# Tuning a minibinder against Helicobacter hepaticus SsrA-binding protein

A tyrosine projects from a helix of Helicobacter hepaticus SsrA-binding protein, beside strands that mix hydrophobic and polar side chains. That surface was the site for an 89-residue helical minibinder. Every structure and binding outcome here was predicted by computation, and none was measured.

Target sequence: MPIRVIAKNKKAYFDYEILQSLESGIVLQGSEVKSIRAGRVNLKDSFIKIIRGEAFLFNAHISFLQTTYTHFKPNERRERKLLLHKKEIDKLFGSVSKESLSIVPLNIYFNQKNKIKLCIALVRGKKLHDKRESIKKKMLEREARAHMKSYGKKL

Starting binder: GKKITPEEFIKIAIKALGRENLKKQLKEVKTEEDLESFFTRIGLIAVTMGIISEKTANKILAIFAKRIKGKFSEKNKKELEEILKEIEQ

Predicted structure:
């Protein structure tokens, strides 16, 4: 089955240099699965922390599709446990602990088995100078891609 | 659309990860599953950056399924490494 991207963390490319990436599972409530299928997820300003040997996604917004009962509002930004192999968690923890690095989600998608997954990344903060050049480069690449498409070339 | 050559894949991967990180991650590919995961991550990062479309990312994965799955060897990995060296300068 083809992969289908649900949401992208575009701001992460402006803020960070991507050093490594990997696929992660995520523990979800049934209501959250429905929301993600409907595209009601925003990864902006979300991050991942490793706590007591487990990885958690913080501040990701999964909007509630419907509620008729205001006393039991779900926490749309609750922390969510990530499903990673122990070796992967240990390696990420070692990198974060030794250096001033962070872990952020890049996108959330349906994989080839129709399962909801995250692409997460070990990242380093960009210097102000590099950030401006990255923005310029991205805009130029977008323009170049549009130009290439007008000539019938595709990637 | 056109097929994606190993050279085009490596160029996409360089744009998505940078040369240093691409070298590092390619070294860590040891199994067919690792190579599939590698192709998937490159495609997803590139889609998120706006370098390629979701359709192109799925073409990359289809090429893996057709030409590499069940046929993985150190040769496939070394081919990608050699192309990376040639593109580096």
């Amino acid at each position: 089955m083809p992969i289908r991207v649900i949401a992208k963390n575009k701001k992460a490319y402006f803020d960070y240099e991507i050093l490594q990436s990997l696929e992660s599972g995520i523990v979800l409530q049934g209501s959250e699965v429905k929301s993600i299928r409907a595209g009601r997820v925003n990864l902006k300003d979300s991050f991942i922390k490793i706590i007591r040997g487990e990885a958690f996604l913080f501040n990701a917004h999964i909007s509630f599709l419907q509620t008729t009962y205001t006393h039991f509002k779900p926490n749309e930004r609750r922390e969510r446990k990530l499903l990673l192999h122990k070796k992967e968690i240990d390696k990420l923890f070692g990198s974060v602990s030794k250096e001033s690095l962070s872990i952020v989600p890049l996108n959330i998608y349906f994989n080839q088995k129709n399962k909801i997954k995250l692409c997460i990344a070990l990242v380093r903060g960009k210097k102000l100078h590099d950030k401006r050049e990255s923005i310029k480069k991205k805009m130029l690449e977008r323009e170049a891609r549009a130009h290439m498409k007008s000539y019938g070339k595709k990637l | 659309g056109k097929k994606i050559t190993p050279e085009e894949f490596i160029k996409i991967a360089i744009k998505a990860l940078g040369r240093e990180n691409l070298k590092k991650q390619l070294k860590e590919v040891k199994t067919e599953e690792d190579l599939e995961s590698f192709f998937t991550r490159i495609g997803l990062i590139a889609v998120t950056m706006g370098i390629i479309s979701e359709k192109t990312a799925n073409k990359i994965l289809a090429i893996f399924a057709k030409r590499i799955k069940g046929k993985f060897s150190e040769k496939n990995k070394k081919e990608l490494e050699e192309i990376l060296k040639e593109i580096e300068q």

Each variant was made from, and compared with, the parent sequence, meaning the best design up to that point.

## K24E and L44I

The binder's Lys24, in helix 2, had no steady target contact. Its Leu44, in helix 3, lay against target Ile3, Asn107 and Tyr109, with a backbone hydrogen bond to Asn107. Together the swaps seemed to diminish predicted affinity. No reliable pose emerged. Isoleucine branches close to the backbone and may have fitted poorly, though this variant could not separate the swaps.

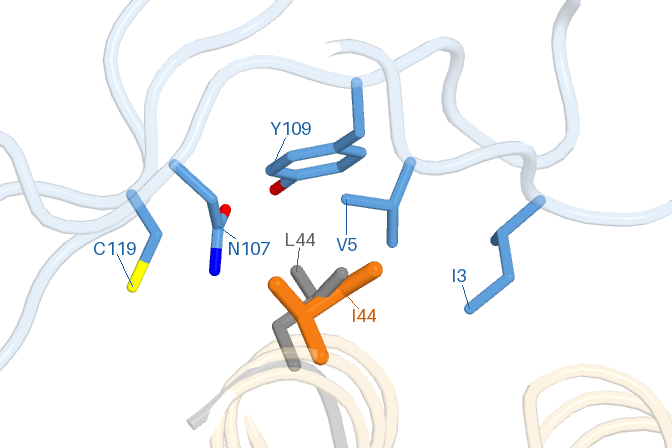
L44I near target Ile3, Asn107 and Tyr109, with the old side chain gray, the new one orange and target residues blue. Only one of the repeated predictions is pictured each time, with dashes for its possible hydrogen bonds; the text goes by what most predictions agree on, which may be fewer bonds.

## E54D

Glu54, in binder helix 4, rested against target Arg4. The aspartate variant underperformed the parent sequence in modelled binding and could not be placed confidently. The charge was unchanged, so the shorter reach, or aspartate's weaker preference for helices, may have been responsible.

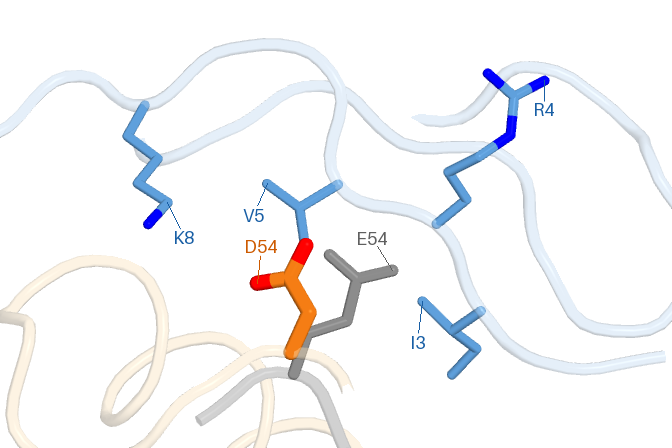
E54D near target Arg4 and Val5.

## T56E and N58H

In binder helix 4, Thr56 had no lasting contact, while Asn58 touched target Pro2 and hydrogen-bonded to the backbone of Ile3. When both swaps went in, predicted affinity fell. The pose became uncertain. Losing a compact amide against the target backbone was a plausible cause, but T56E was never tested separately.

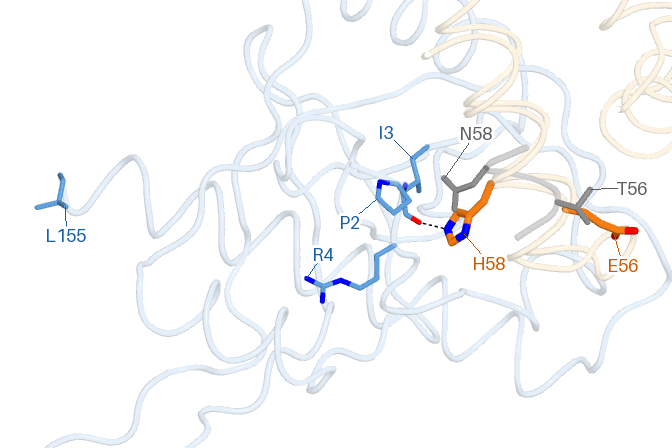
N58H and T56E with target Pro2, Ile3 and Arg4.

## K15R and K24E

Neither Lys15, in binder helix 1, nor Lys24 engaged the target steadily. The calculation flagged this pair as probably neutral for affinity. The new side chains also stayed out of contact. That tolerance of K24E pointed to L44I as the likelier culprit earlier.

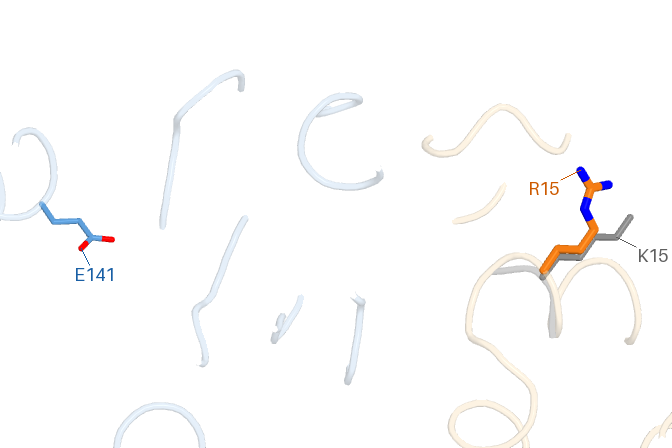
K15R with target Glu141.

## T48N

Thr48, in binder helix 3, hydrogen-bonded to target Asn107. T48N appeared to weaken predicted binding, and no dependable pose remained. Asparagine can also form hydrogen bonds, but its polar atoms sit farther out, so the geometry of the threonine hydroxyl probably mattered.

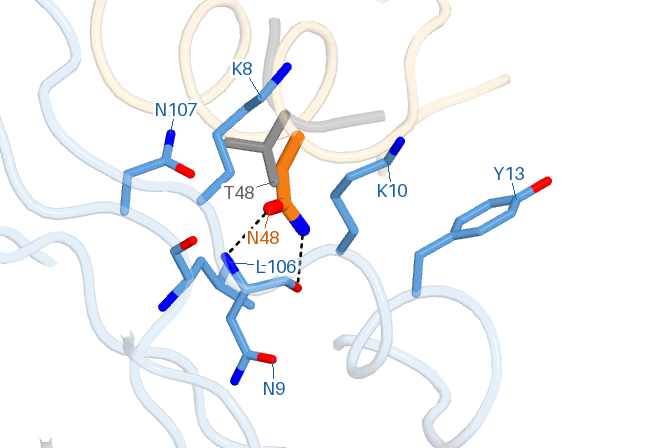
T48N near target Tyr13, Leu106 and Asn107.

## Q25H and L61W

Gln25, in binder helix 2, only grazed target Leu19, Gln20 and Ser21. Leu61, in helix 4, leaned on target Ile3. This variant outperformed the parent sequence in modelled binding, and both swaps were carried forward.

His25 packed against Gln20 and hydrogen-bonded to Ser21, including its backbone, while Trp61 kept the Ile3 contact. Binder Leu17 also reached target Ile18, and binder Asn21 bonded to target Glu17, although Leu44 lost touch with Ile3. Firmer anchoring along the Ser21 strand could explain the gain, but neither swap could take the credit alone.

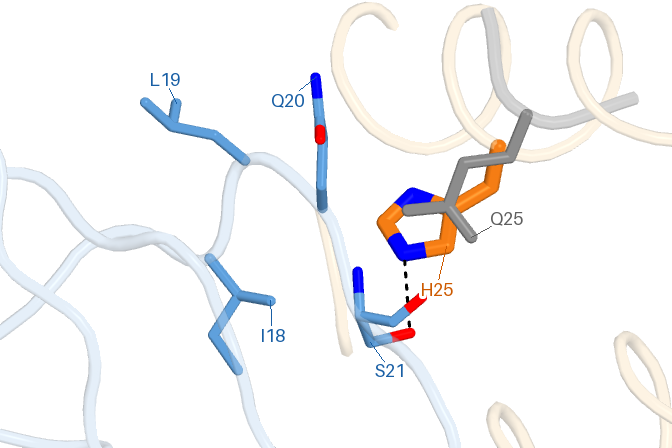
Q25H beside target Leu19, Gln20 and Ser21.

## L44D and M49N

In binder helix 3, Leu44 now sat against target Asn107 and Tyr109, and Met49 against Tyr13. With both replaced, predicted affinity dropped sharply. The model found no convincing pose. Polar groups are costly to bury without partners, and putting two into hydrophobic contacts probably incurred that cost.

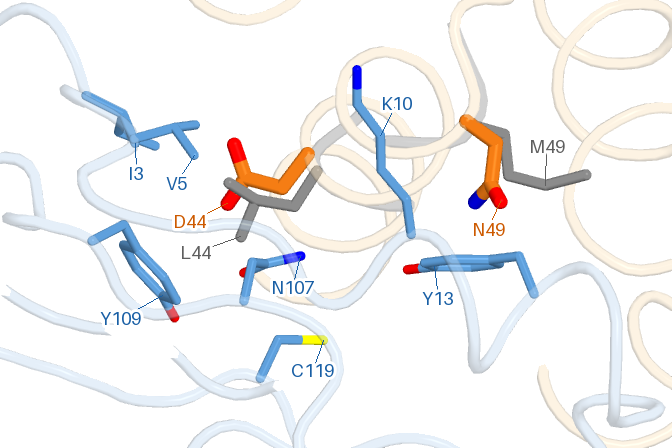
L44D and M49N, laid onto the earlier design's pose, near target Tyr13, Asn107 and Tyr109.

## L44F and T48V

Binder Leu44 contacted target Asn107 and Tyr109, while Thr48 touched Lys8 and hydrogen-bonded to Asn107. The prediction flagged a large loss of affinity for this pair, with no trustworthy pose. Valine resembles threonine in shape but lacks the hydroxyl, and phenylalanine is bulkier and stiffer than leucine. Either change could have disturbed the fit around Asn107.

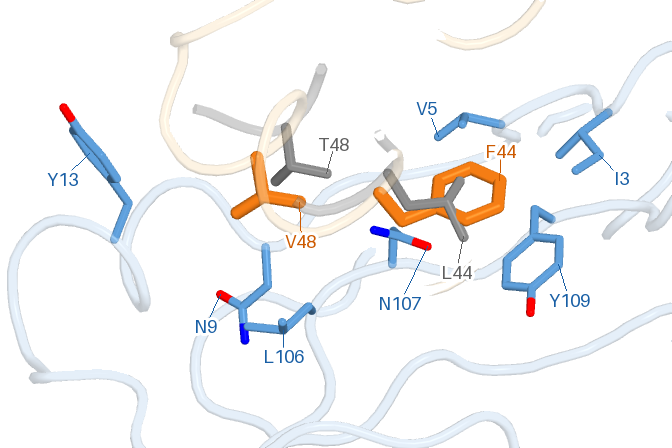
T48V and L44F near target Leu106, Asn107 and Tyr109.

## M49A

The binder's Met49 lay against target Tyr13. Trimming it to alanine seemed to enhance predicted affinity greatly, and this variant became the parent sequence.

Ala49 still touched Tyr13, and the backbone of binder Ala16 gained a hydrogen bond to that tyrosine. Methionine may have crowded the ring, whereas a methyl group let it settle against the binder while keeping a nonpolar neighbor.

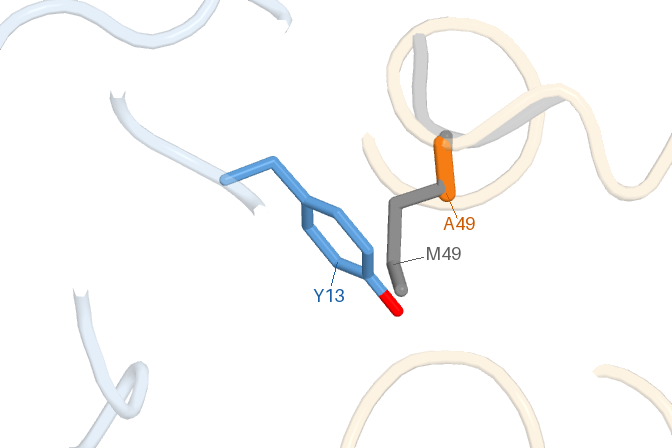
M49A beside target Tyr13.

## I51L and E54F

Ile51, in a binder loop, just brushed target Tyr13. Glu54 lay along target Arg4 and Val5 and hydrogen-bonded to the Val5 backbone. The double variant fell short of the parent sequence in modelled binding.

Leu51 remained marginal, and Phe54 kept only the packing against Val5. Losing the hydrogen bond and the Arg4 contact was the likelier cause. Together with E54D, this suggested a need for both length and polarity at position 54.

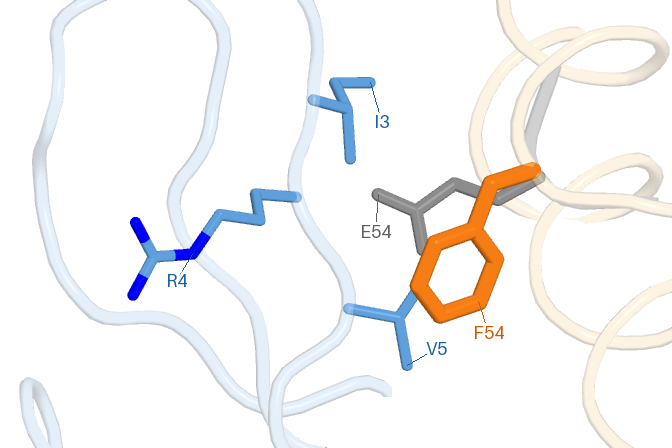
E54F near target Arg4 and Val5.

## N21R and L44H

Asn21, in binder helix 2, hydrogen-bonded to target Glu17 and touched Leu19, while Leu44 rested on target Asn107 and Tyr109. When these swaps went in, computed affinity fell steeply.

Arg21 formed a salt bridge with Glu17 but came close to the like charge of target Arg124. His44 hydrogen-bonded to Asn107 and packed against Tyr109 and Cys119. Meanwhile binder Leu17 left target Ile18, and binder His25 shifted, losing Gln20 and the Ser21 backbone while bonding to the Leu19 backbone. Repulsion, burial of a polar ring or those lost contacts may have outweighed the new bonds.

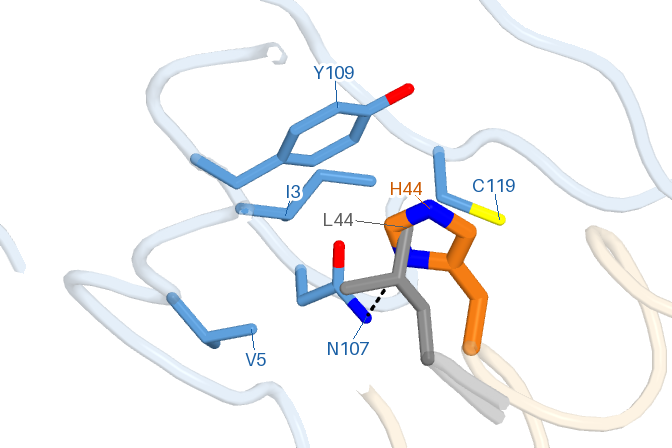
L44H near target Asn107, Tyr109 and Cys119.

## H25E

Binder His25 touched target Gln20 and hydrogen-bonded to Ser21. The model flagged H25E as making little difference to affinity, and histidine stayed. Glu25 kept the Ser21 bonds without the Gln20 packing, which suggested that hydrogen bonding mattered more here than the ring.

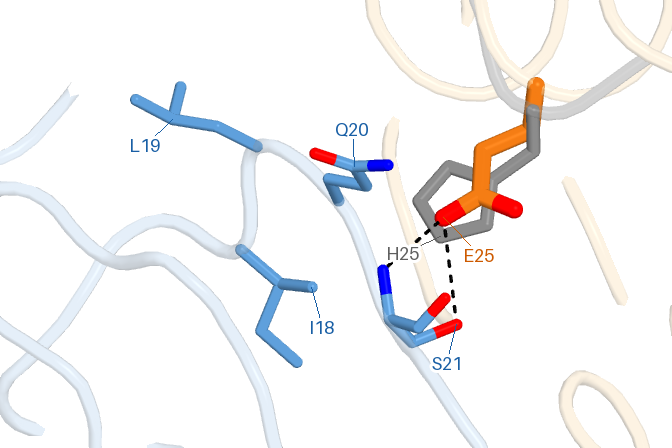
H25E beside target Gln20 and Ser21.

## L44M

Binder Leu44 packed against target Asn107 and Tyr109. L44M seemed to leave predicted affinity intact and was not carried forward.

Met44 reached Ile3, Val5 and Tyr109 and made a backbone hydrogen bond to Asn107. Further contacts appeared nearby, including binder Ile45 against target Cys119, yet they brought no clear gain. A flexible hydrophobic chain could presumably adapt to the space leucine occupied.

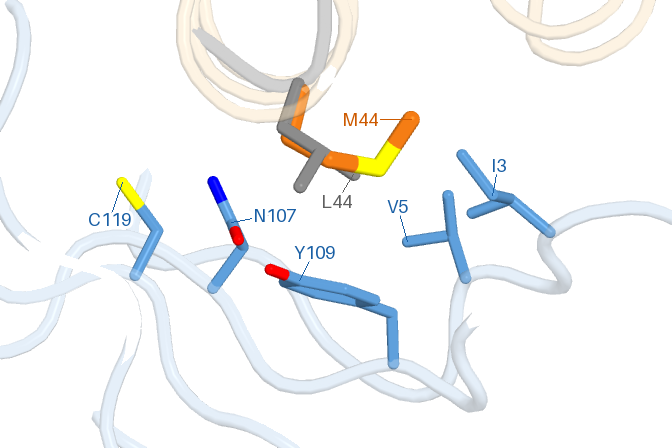
L44M near target Ile3, Val5, Asn107 and Tyr109.

## R41W

Arg41, in binder helix 3, hydrogen-bonded to target Ser21, including its backbone, and lay against Leu22 and Cys119. The tryptophan variant badly underperformed the parent sequence in modelled binding.

Trp41 only packed against Ser21. Binder His25 also lost its Ser21 bonds, and the salt bridge between binder Glu28 and target Lys91 disappeared. Arginine had probably supported a wider polar network, whose loss a little new packing from binder Leu44 and Thr48 could not offset.

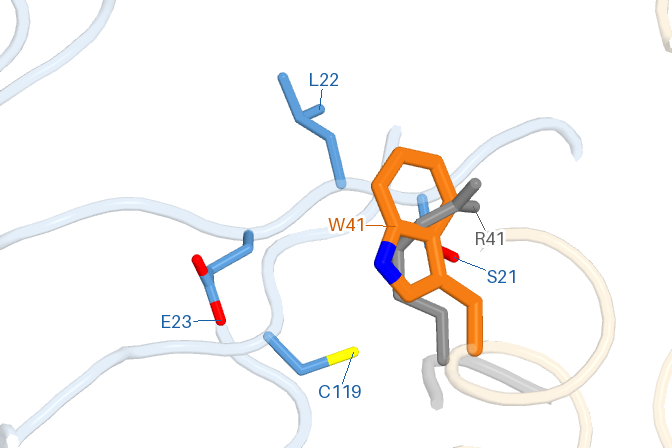
R41W near target Ser21, Leu22 and Cys119.

## W61F

Binder Trp61 rested on target Ile3. With phenylalanine in its place, predicted affinity held, and tryptophan was retained. Phe61 kept the Ile3 contact, so the smaller ring apparently sufficed. Elsewhere, binder Ile45 gained target Cys119, and binder Leu44 lost its packing against Asn107.

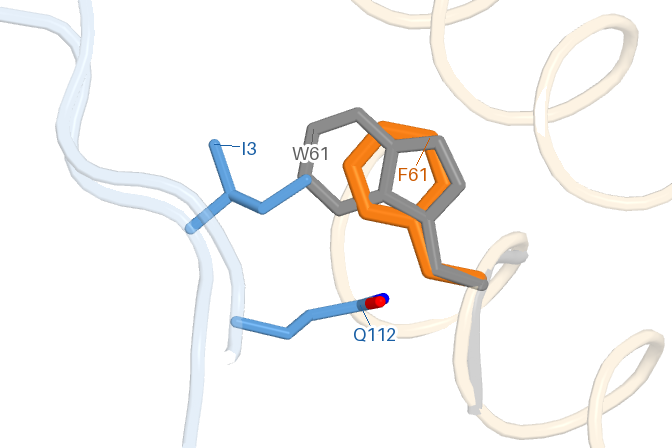
W61F with target Ile3 and Gln112.

## The resulting design

The best design carried Q25H, M49A and L61W. It was predicted to bind far better than the starting binder, with a confidently modelled interface.

Final binder: GKKITPEEFIKIAIKALGRENLKKHLKEVKTEEDLESFFTRIGLIAVTAGIISEKTANKIWAIFAKRIKGKFSEKNKKELEEILKEIEQ

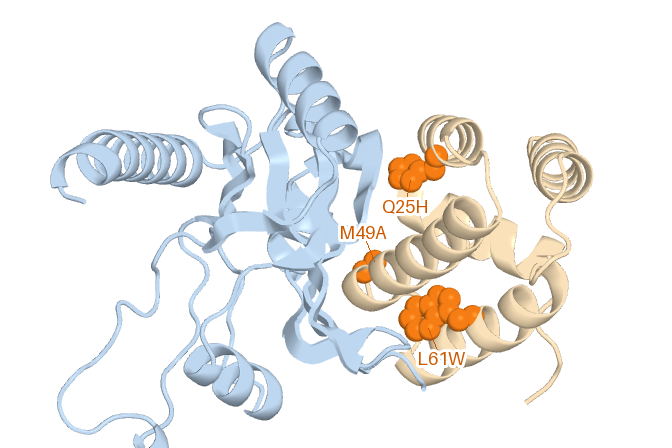
The final complex, with the target pale blue, the binder pale orange and side chains that differ from the start as orange spheres.

## What this target wants from a binder

Around target Tyr13, the predictions favored a small nonpolar side chain at binder position 49, where alanine gave the clearest single improvement. At target Asn107 and Tyr109, they favored leucine or methionine at binder position 44, with threonine at 48 to hydrogen-bond to Asn107. Variants with isoleucine, aspartate, phenylalanine or histidine at 44 all fared worse, though each carried a second swap.

Along the target strand from Glu17 to Leu22, the predictions favored polar partners on the binder: Arg41, a hydrogen-bonding histidine or glutamate at 25, and, less certainly, Asn21. Near the target's N-terminus, they favored Glu54 and probably Asn58 for reaching the backbone, with either tryptophan or phenylalanine at 61 covering Ile3.

The changes to avoid, by these predictions, were bulk against Tyr13, a shorter acid at 54, loss of the hydroxyl at 48, and aromatic replacements for the hydrogen-bonding side chains at 41 and probably 54. Extra contacts alone were not enough to improve predicted binding.